# Nanobody variants against a bacterial DUF1905 domain-containing protein

Target, the DUF1905 domain-containing protein: MVVVFDGELWIWAARRADSWTFVSLPVEVSEEIRDLAGGLRRGFGSLRVRVTIGGSTWTTSIFPDRTRGSYVLPVKRAVRNAEALAAGDIATVTVELLDF

Starting nanobody, numbered sequentially along its chain: QLQLVESGGGLVQPGGSLRLSCEASGFTSFILPMYWYRQAPGKQRELVAFILFMGSKEYADSVKGRFTISRDNAKNTVYLQMNSLRPEDTAIYYCVTQDYDSMDHPKYWGKGTPVTVSS

Co-folded model of the target and the binder:
């Protein structure tokens, strides 16, 4: 399953040293992914993905966020630096589910 | 070096409670997601619960309503509060995390803490 969307980068932080940068997948897409993953009964709640933003392609996981009703995608610092992205920016994101 | 150490397992009667702890050390730049798995004798490992740094939680249907996962970020510790324990909850409980910032996404398993629910 491959999805393409525009997403805003946002920061989650409990403290300055413990911050994370994420993009939320659209709610409708996240519902489709949850239904597919629920049918497979995977051992972890996270799903492995290949992600492309701009010229950067890497592998990571997406995680369920029940508060937002969506999956969230971590965007590591190396990618943010290479693509000149910061929190508040909008990126075009391609996500490929690897375990389907 | 990342380490996961479980504690709090033991022998308890049906209907009793236990609180498992998992202390993580060696974290660098990321707060890793934390999972509880269990393995009963002769069975495959199964996911029991997980928690993200931002508080999202999920439970296996077999434990929903009886088990509660939580974390203390100041102590880098995750807890599993197990109430209304049943004989089928007897298993070795493992704390697990995954380094998703790595290209290989390696999983890190604790040594496990045994839980026995018996009369």
């Amino acid at each position: 399953m491959v999805v393409v969307f525009d997403g805003e980068l946002w920061i989650w932080a409990a403290r300055r040293a413990d911050s994370w940068t994420f993009v939320s997948l659209p709610v409708e897409v996240s519902e489709e992914i949850r239904d597919l993953a629920g049918g497979l009964r995977r051992g972890f709640g996270s799903l492995r993905v290949r992600v492309t933003i701009g010229g950067s392609t890497w592998t990571t996981s997406i995680f369920p966020d029940r508060t937002r009703g969506s999956y969230v995608l971590p965007v590591k610092r190396a990618v943010r630096n290479a693509e000149a992205l910061a929190a508040g920016d909008i990126a075009t994101v391609t996500v490929e589910l690897l375990d389907f | 070096q990342l380490q996961l150490v479980e504690s709090g397992g033991g022998l308890v009667q049906p209907g009793g409670s236990l609180r498992l702890s998992c202390e993580a050390s060696g974290f660098t730049s990321f707060i890793l997601p934390m999972y509880w798995y269990r393995q009963a004798p002769g069975k495959q490992r199964e996911l029991v619960a997980f928690i993200l740094f931002m508080g999202s939680k999920e439970y296996a249907d077999s434990v929903k309503g009886r088990f509660t996962i939580s974390r203390d970020n100041a102590k880098n510790t995750v807890y599993l509060q197990m109430n209304s324990l049943r004989p089928e909850d007897t298993a070795i409980y493992y704390c697990v995390t995954q380094d998703y910032d790595s290209m290989d996404h390696p999983k890190y398993w604790g040594k496990g803490t045994p839980v026995t629910v018996s009369s």

Every structure and every effect on binding described here comes from computation, not from measurement.

## The binder's CDR loops

Q: What does Y100F do in the binder's CDR3? The starting design has no reliable pose, so the partners of Tyr100 are unknown.

A: It ranks about level with the start, which remains the working design. Removing the hydroxyl leaves the pose unresolved, with no contacts to interpret.

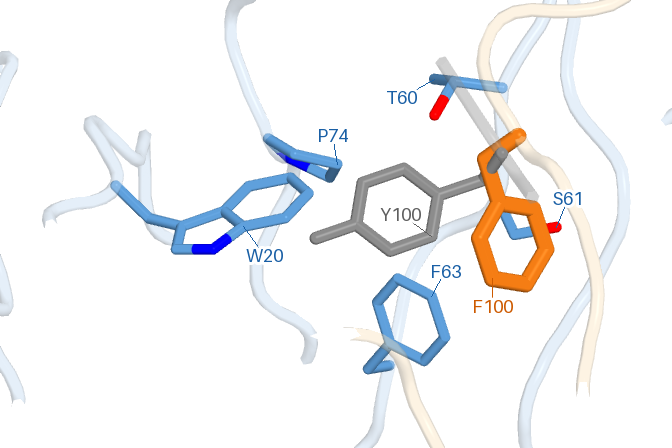
Y100F, with the old side chain gray, the new one orange, and target Trp20, Thr60, Ser61, Phe63 and Pro74 blue. Throughout, dashed lines are the polar contacts of just the one model drawn; the description keeps to bonds found in a majority of the models.

Q: What about F53Y in CDR2 with M103L and K107W in CDR3, where the original contacts are also unknown?

A: This design scores below the start. It too cannot be placed with confidence, so contacts offer no explanation.

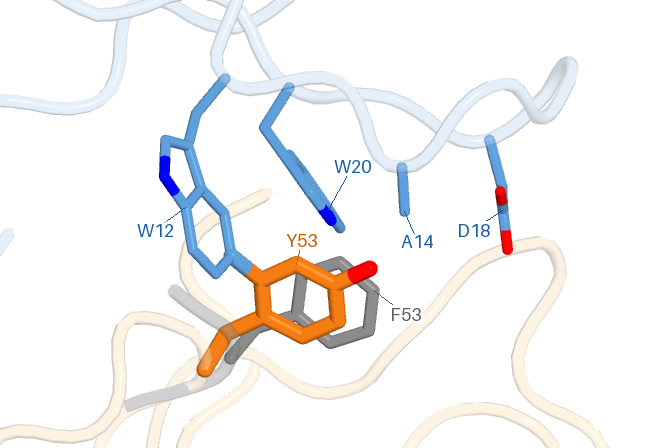
F53Y near target Trp12, Ala14, Asp18 and Trp20.

Q: How does H105D fare, making a CDR3 histidine with unknown partners acidic?

A: It ranks higher and becomes the working design. A credible pose emerges, in which binder Asp105 packs against and hydrogen-bonds to target Thr60 and forms a salt bridge with target Lys76. The complementary charge probably helps position the loop.

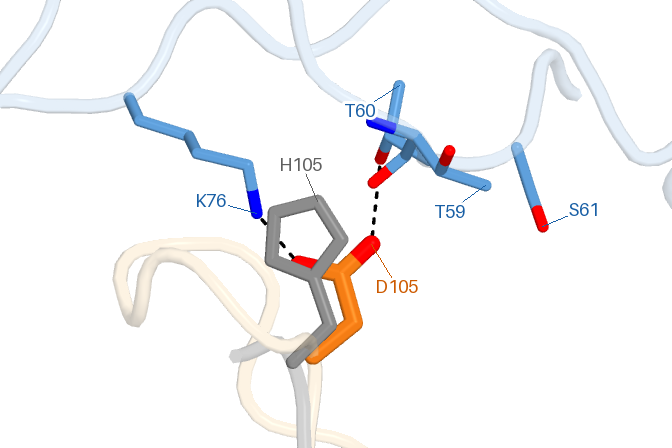
H105D by target Thr60, Ser61 and Lys76, with the old binder laid onto the new pose.

Q: Binder Ser29 in CDR1 only grazes target Asp18 and Trp20. What follows from S29Y?

A: The design scores far below the working design and has no dependable pose. A bulky ring may not fit where the small serine sits.

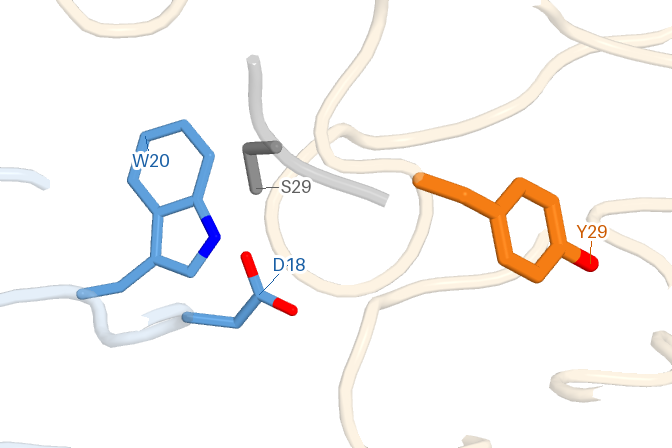
S29Y laid onto the earlier design's pose, beside target Asp18 and Trp20.

Q: Binder Tyr100 now rests against target Trp20, Ser61, Phe63 and Pro74, and its backbone hydrogen-bonds to Lys76. What does Y100P do?

A: It gives a poorer predicted binder. Proline merely brushes target Trp20, the pose shifts, and binder Asp101 loses its hydrogen bond and packing with target Arg77. In this version of the loop, the tyrosine seems to hold CDR3 in place.

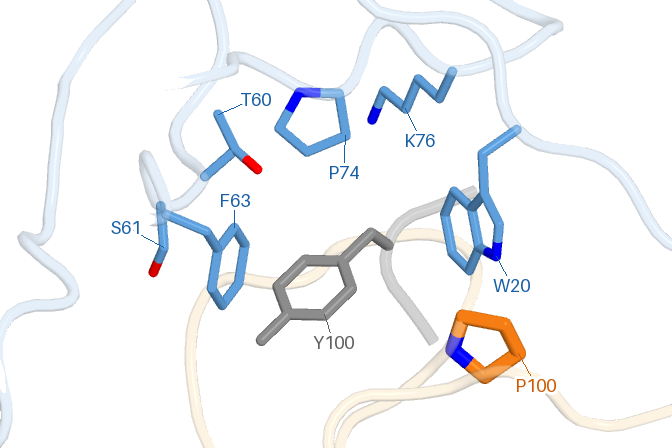
Y100P among target Trp20, Phe63, Pro74 and Lys76.

Q: And M103F, where the binder's methionine lies against target Ala78?

A: It ranks lower. The ring reaches target Phe63 and Pro74, but binder Ser102 loses its backbone hydrogen bond to target Lys76, and binder Asp101 its packing with target Arg77. The new hydrophobic contact may pull the loop away from these basic residues.

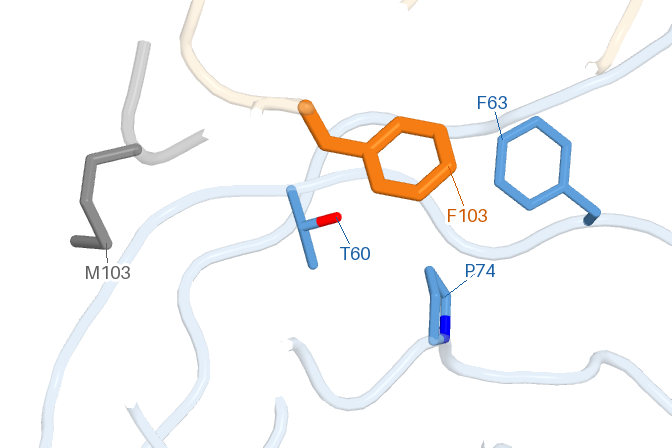
M103F near target Thr60, Phe63 and Pro74, with the old binder laid onto the new pose.

## The target's aromatic surface and its rim

Q: Binder Tyr59 in CDR2 makes glancing contact with target Phe44. Does Y59E matter?

A: The design scores about the same and is not kept. Glutamate touches target Phe44 just as lightly, suggesting a peripheral position.

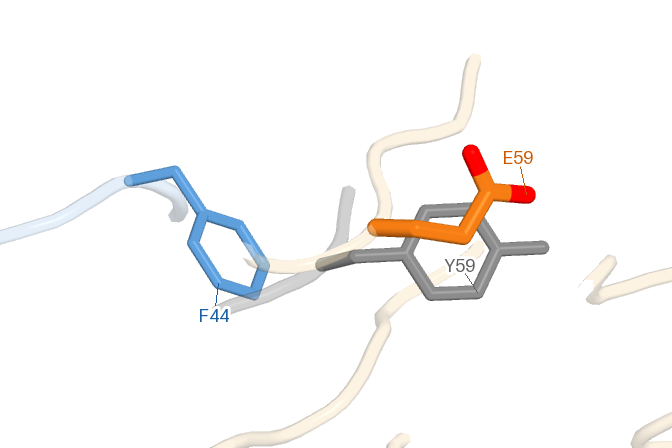
Y59E beside target Phe44.

Q: Binder Leu32 meets target Trp20, binder Tyr35 skims target Phe63, and binder Phe53 lies against target Trp12, Trp20 and Phe22. How do L32F, Y35F and F53I fare together?

A: They score below the working design. Binder Phe35 settles against target Phe63, but Phe32 hardly reaches target Trp20, and Ile53 retains only target Trp12. Thinner coverage of the aromatic cluster is a plausible cause, though no edit is isolated.

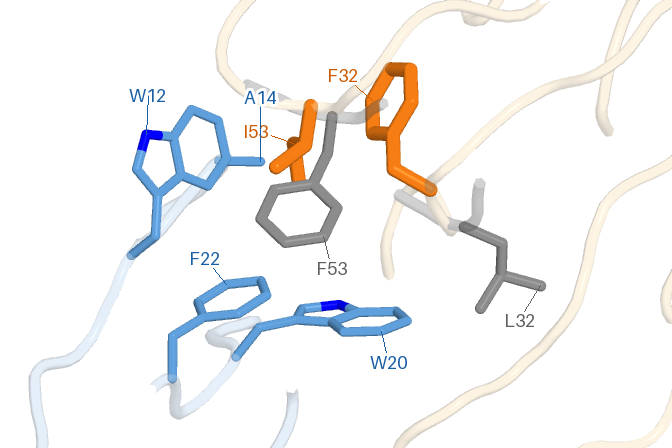
F53I and L32F with target Trp12, Ala14, Trp20 and Phe22.

Q: Binder Tyr100 covers the patch around target Trp20 and Phe63, binder Asp101 pairs with target Arg77, and binder Met103 touches target Ala78. What comes of Y100P, D101E and M103D?

A: This is a better predicted binder, and all three edits enter the working design. Pro100 now nestles against target Trp20, Phe63 and Pro74. Glu101 lies along target Trp20 and Lys76 and keeps the hydrogen bond to the Arg77 backbone, while Asp103 takes over the salt bridge to target Lys76 from binder Asp105. Since Y100P alone ranks lower, the rigid proline probably needs one or both acidic edits to seat it.

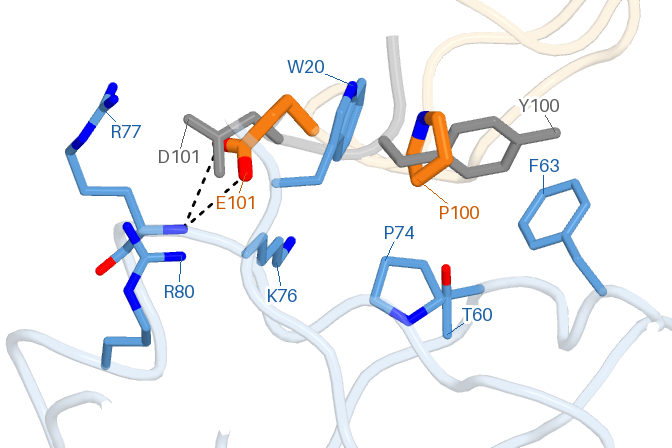
Y100P and D101E with target Trp20, Phe63, Pro74, Lys76 and Arg77.

Q: Binder Ser29 now hydrogen-bonds to target Asp18, binder Leu52 contacts target Phe63 and Pro64, and binder Asp105 hydrogen-bonds to target Ser61. What about S29L, L52F and D105Y?

A: The combination ranks lower. Leu29 has no lasting partner, Phe52 meets target Trp20, Phe22 and Phe63, and Tyr105 hydrogen-bonds to target Thr60 while spreading over Ser61, Phe63 and Pro74. The added packing apparently fails to repay the lost hydrogen bonds to target Asp18 and Ser61.

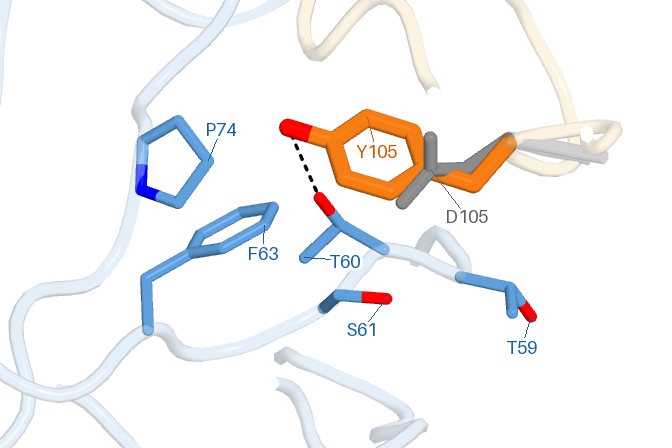
D105Y against target Thr60, Ser61, Phe63 and Pro74.

Q: Binder Phe50 covers target Phe44, Gly45 and Pro64; binder Phe53 touches target Trp12, Trp20, Phe22 and Phe63; binder Lys57 grazes target Arg66. What do F50V, F53H and K57R do?

A: They make a poorer predicted binder. Val50 reaches only target Phe44, His53 loses target Trp12, and Arg57 finds no stable contact. Trading phenylalanines for smaller or more polar residues likely leaves hydrophobic surface uncovered.

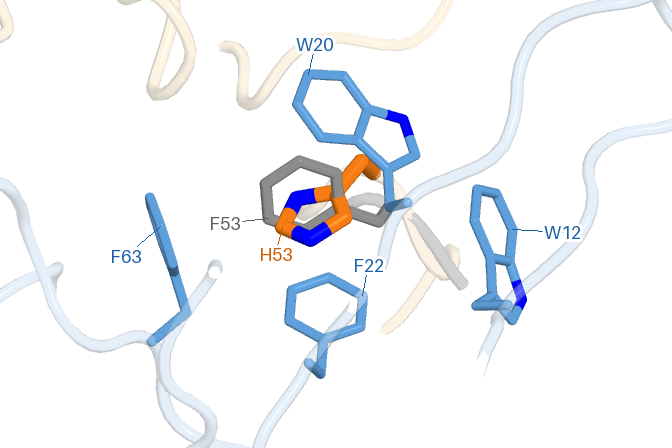
F53H among target Trp12, Trp20, Phe22 and Phe63.

## The target's Thr59 to Arg66 stretch

Q: Binder Ser56 has no regular partner, binder Asp99 brushes target Trp20, and binder Asp105 engages target Thr60 and Ser61. How do S56D, D99S and D105Q fare?

A: The design ranks far lower. Asp56 hydrogen-bonds to the backbone of target Arg66 but sits close to target Asp65, another negative charge. Ser99 makes no sustained contact, and Gln105 bonds to target Thr60 in place of Ser61. Repulsion and the lost Ser61 bonds may both contribute.

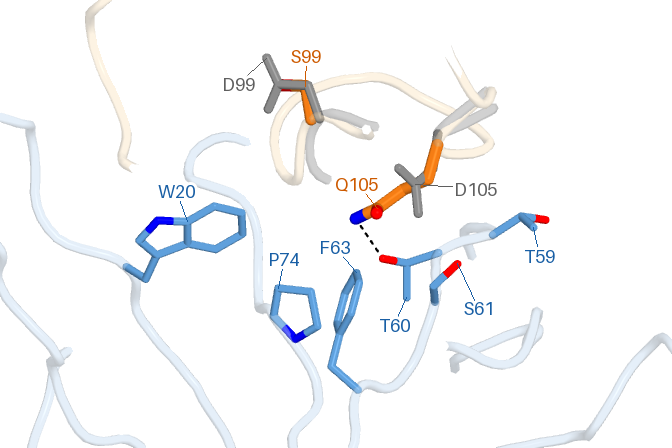
D105Q and D99S with target Trp20, Thr60, Ser61 and Phe63.

Q: Binder Leu52 rests on target Phe63 and Pro64, binder Glu58 touches target Phe44 and forms a salt bridge with Arg66, and binder Tyr59 skims target Phe44. What follows from L52M, E58G and Y59I?

A: The design scores about level, so the working design stands. Met52 adds target Gly45 to its contacts, Gly58 gives up the salt bridge, and Ile59 stays marginal. The extra packing and a new hydrogen bond from binder Ser56 to the backbone of target Arg66 may offset the loss.

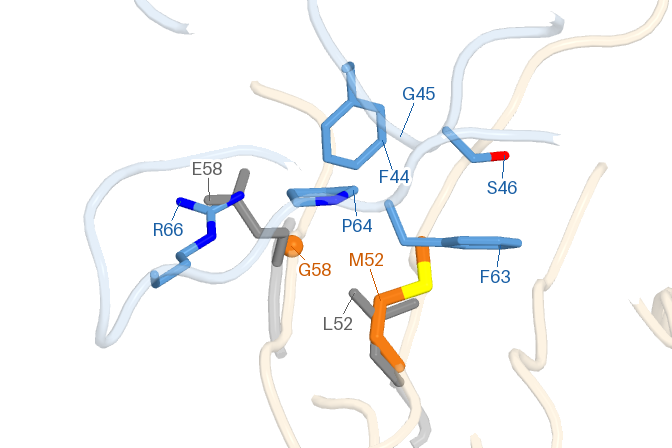
L52M and E58G near target Phe44, Gly45, Phe63, Pro64 and Arg66.

Q: Binder Ile31 contacts target Trp12, Ala14 and Trp20; binder Pro100 sits on target Trp20, Phe63 and Pro74; binder Asp104 just reaches target Thr59. What about I31Y, P100W and D104W?

A: The result is a far poorer predicted binder. Tyr31 adds contacts with target Arg15 and Asp18, Trp100 adds target Phe22, and Trp104 stays at the edge. Meanwhile, binder Ser29, Leu52 and Phe53 lose target Asp18, Pro64 and Trp20, respectively. The large rings may gain their contacts by displacing neighbours.

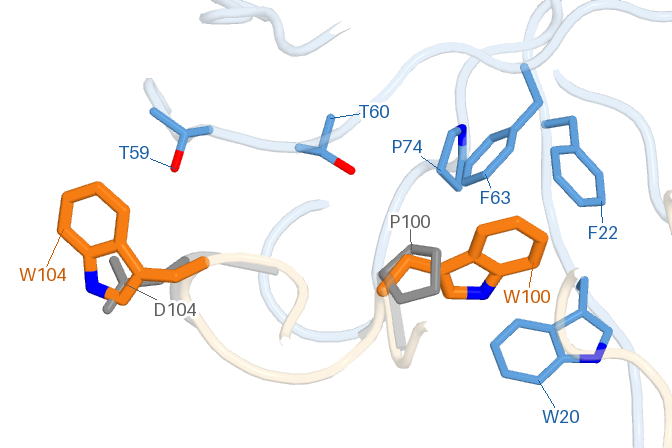
P100W and D104W with target Trp20, Phe22, Thr59, Phe63 and Pro74.

Q: What does P100F do alone, replacing that same proline against target Trp20, Phe63 and Pro74?

A: It scores below the working design. Phe100 keeps target Phe63 and Pro74 but not Trp20, and binder Ile31 loses its hold on target Trp12, Ala14 and Trp20. With Glu101 and Asp103 in the binder's loop, compact proline seems to fit better than an aromatic ring.

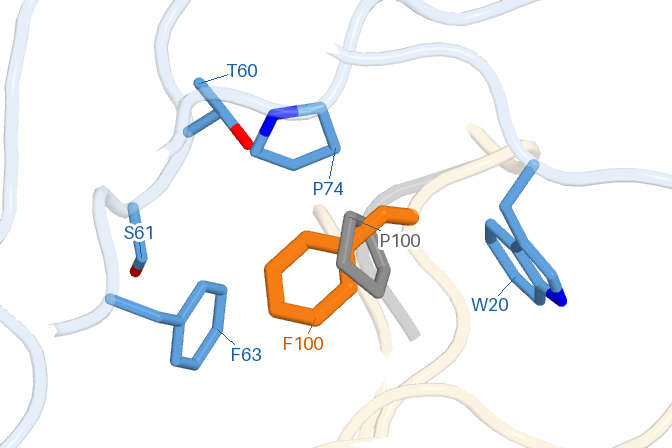
P100F near target Trp20, Phe63 and Pro74.

## CDR2 and the surface around target Asp65

Q: Binder Met54 leans on target Trp10 and Trp12. How does M54S fare?

A: It scores above the working design and is carried forward. Ser54 hydrogen-bonds to target Asp65, and binder Leu32, Phe50 and Leu52 gain packing with target Phe22, Phe63 and Asp65, respectively, although binder Ser29 and Ile31 lose contacts. The small polar side chain probably lets CDR2 settle closer to this part of the target.

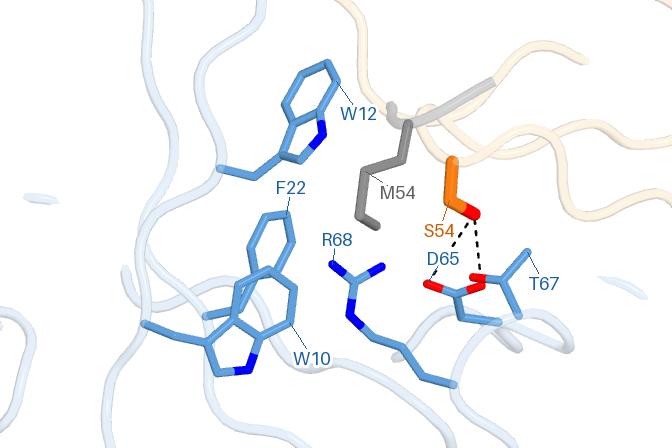
M54S with target Trp10, Trp12, Phe22 and Asp65.

Q: Binder Glu58 now lies against target Phe44, Pro64 and Arg66, with a salt bridge to Arg66 and a hydrogen bond to the Gly45 backbone. What comes of E58I?

A: It ranks far lower. Isoleucine preserves the packing but neither polar interaction, and binder Ser54 loses its bond to target Asp65. The carboxylate appears important in this pose. The earlier design containing E58G holds level, however, so the cost may depend on neighbouring residues or on isoleucine's branched bulk.

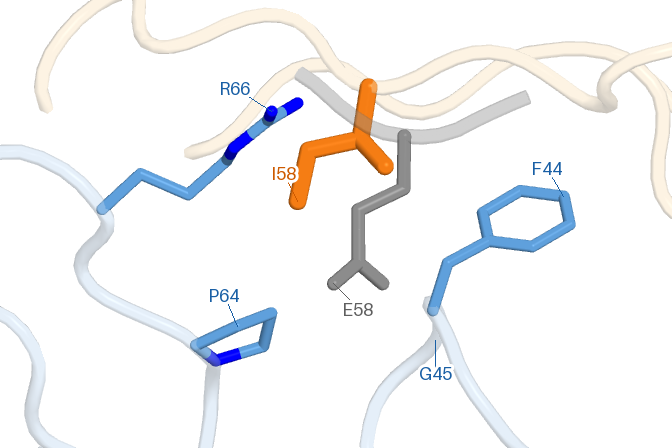
E58I among target Phe44, Gly45, Pro64 and Arg66.

Q: And F53M, where the binder's ring now touches target Trp12 and Phe22?

A: This design scores far below the working design. Met53 contacts target Trp20, Phe22 and Phe63 but leaves Trp12, and the packing gained with M54S disappears. A flexible chain presumably cannot brace CDR2 as the flat, nonpolar ring does.

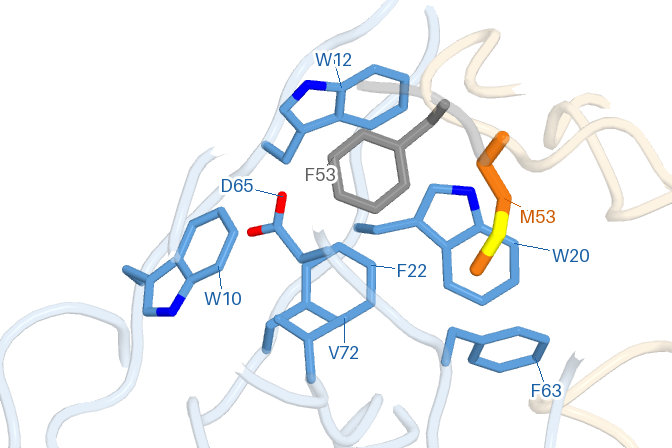
F53M near target Trp12, Trp20, Phe22 and Phe63.

Q: Binder Lys57 lightly touches target Arg66. What does K57Q do?

A: It ranks about the same and is not adopted. Gln57 hydrogen-bonds to target Arg66 through its own backbone, so the side chain probably matters little.

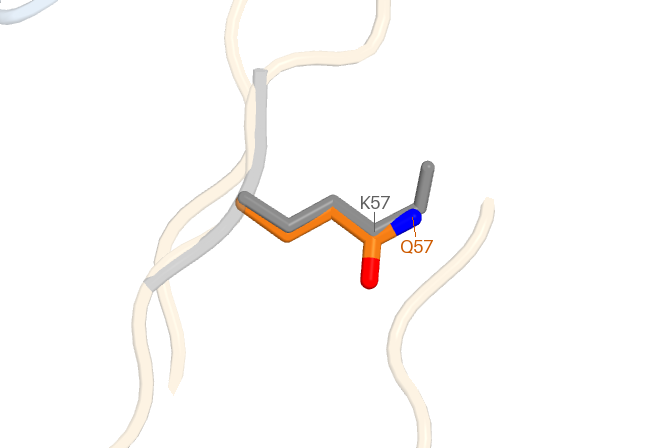
K57Q, with no target residue close enough to be drawn.

## The whole interface

The best design overall carries M54S, Y100P, D101E, M103D and H105D. It ranks far higher than the start, and its interface is predicted with confidence.

Final sequence: QLQLVESGGGLVQPGGSLRLSCEASGFTSFILPMYWYRQAPGKQRELVAFILFSGSKEYADSVKGRFTISRDNAKNTVYLQMNSLRPEDTAIYYCVTQDPESDDDPKYWGKGTPVTVSS

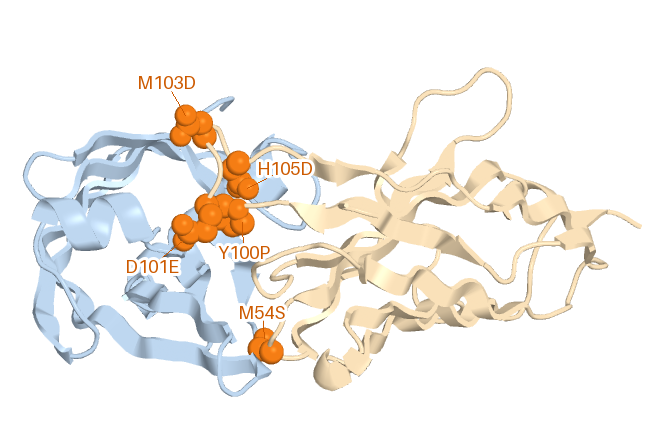
The final complex, with the target pale blue, the binder pale orange, and side chains that differ from the start as orange spheres.

The predictions favor a snug hydrophobic centre. Binder Phe30, Leu32 and Pro100 surround target Trp20, binder Phe53 covers target Trp12 and Phe22, and binder Phe50 and Leu52 meet target Phe63. Phenylalanine is preferred at 53, while proline at 100 is favored only in company with the acidic edits at 101 and 103.

Around that centre, they favor acids facing basic residues: binder Glu58 with target Arg66, binder Glu101 and Asp103 by target Lys76 and Arg77, and binder Asp105 with target Ser61 and, in the final pose, Arg48. Small serines suit binder positions 29, 54 and 56, whereas 57 and 59 appear tolerant.

They disfavor bulk at 29, isoleucine at 58 and, on the evidence of a combined design, an acid beside target Asp65. Extra aromatic rings are also best avoided where they would displace existing hydrogen bonds and packing.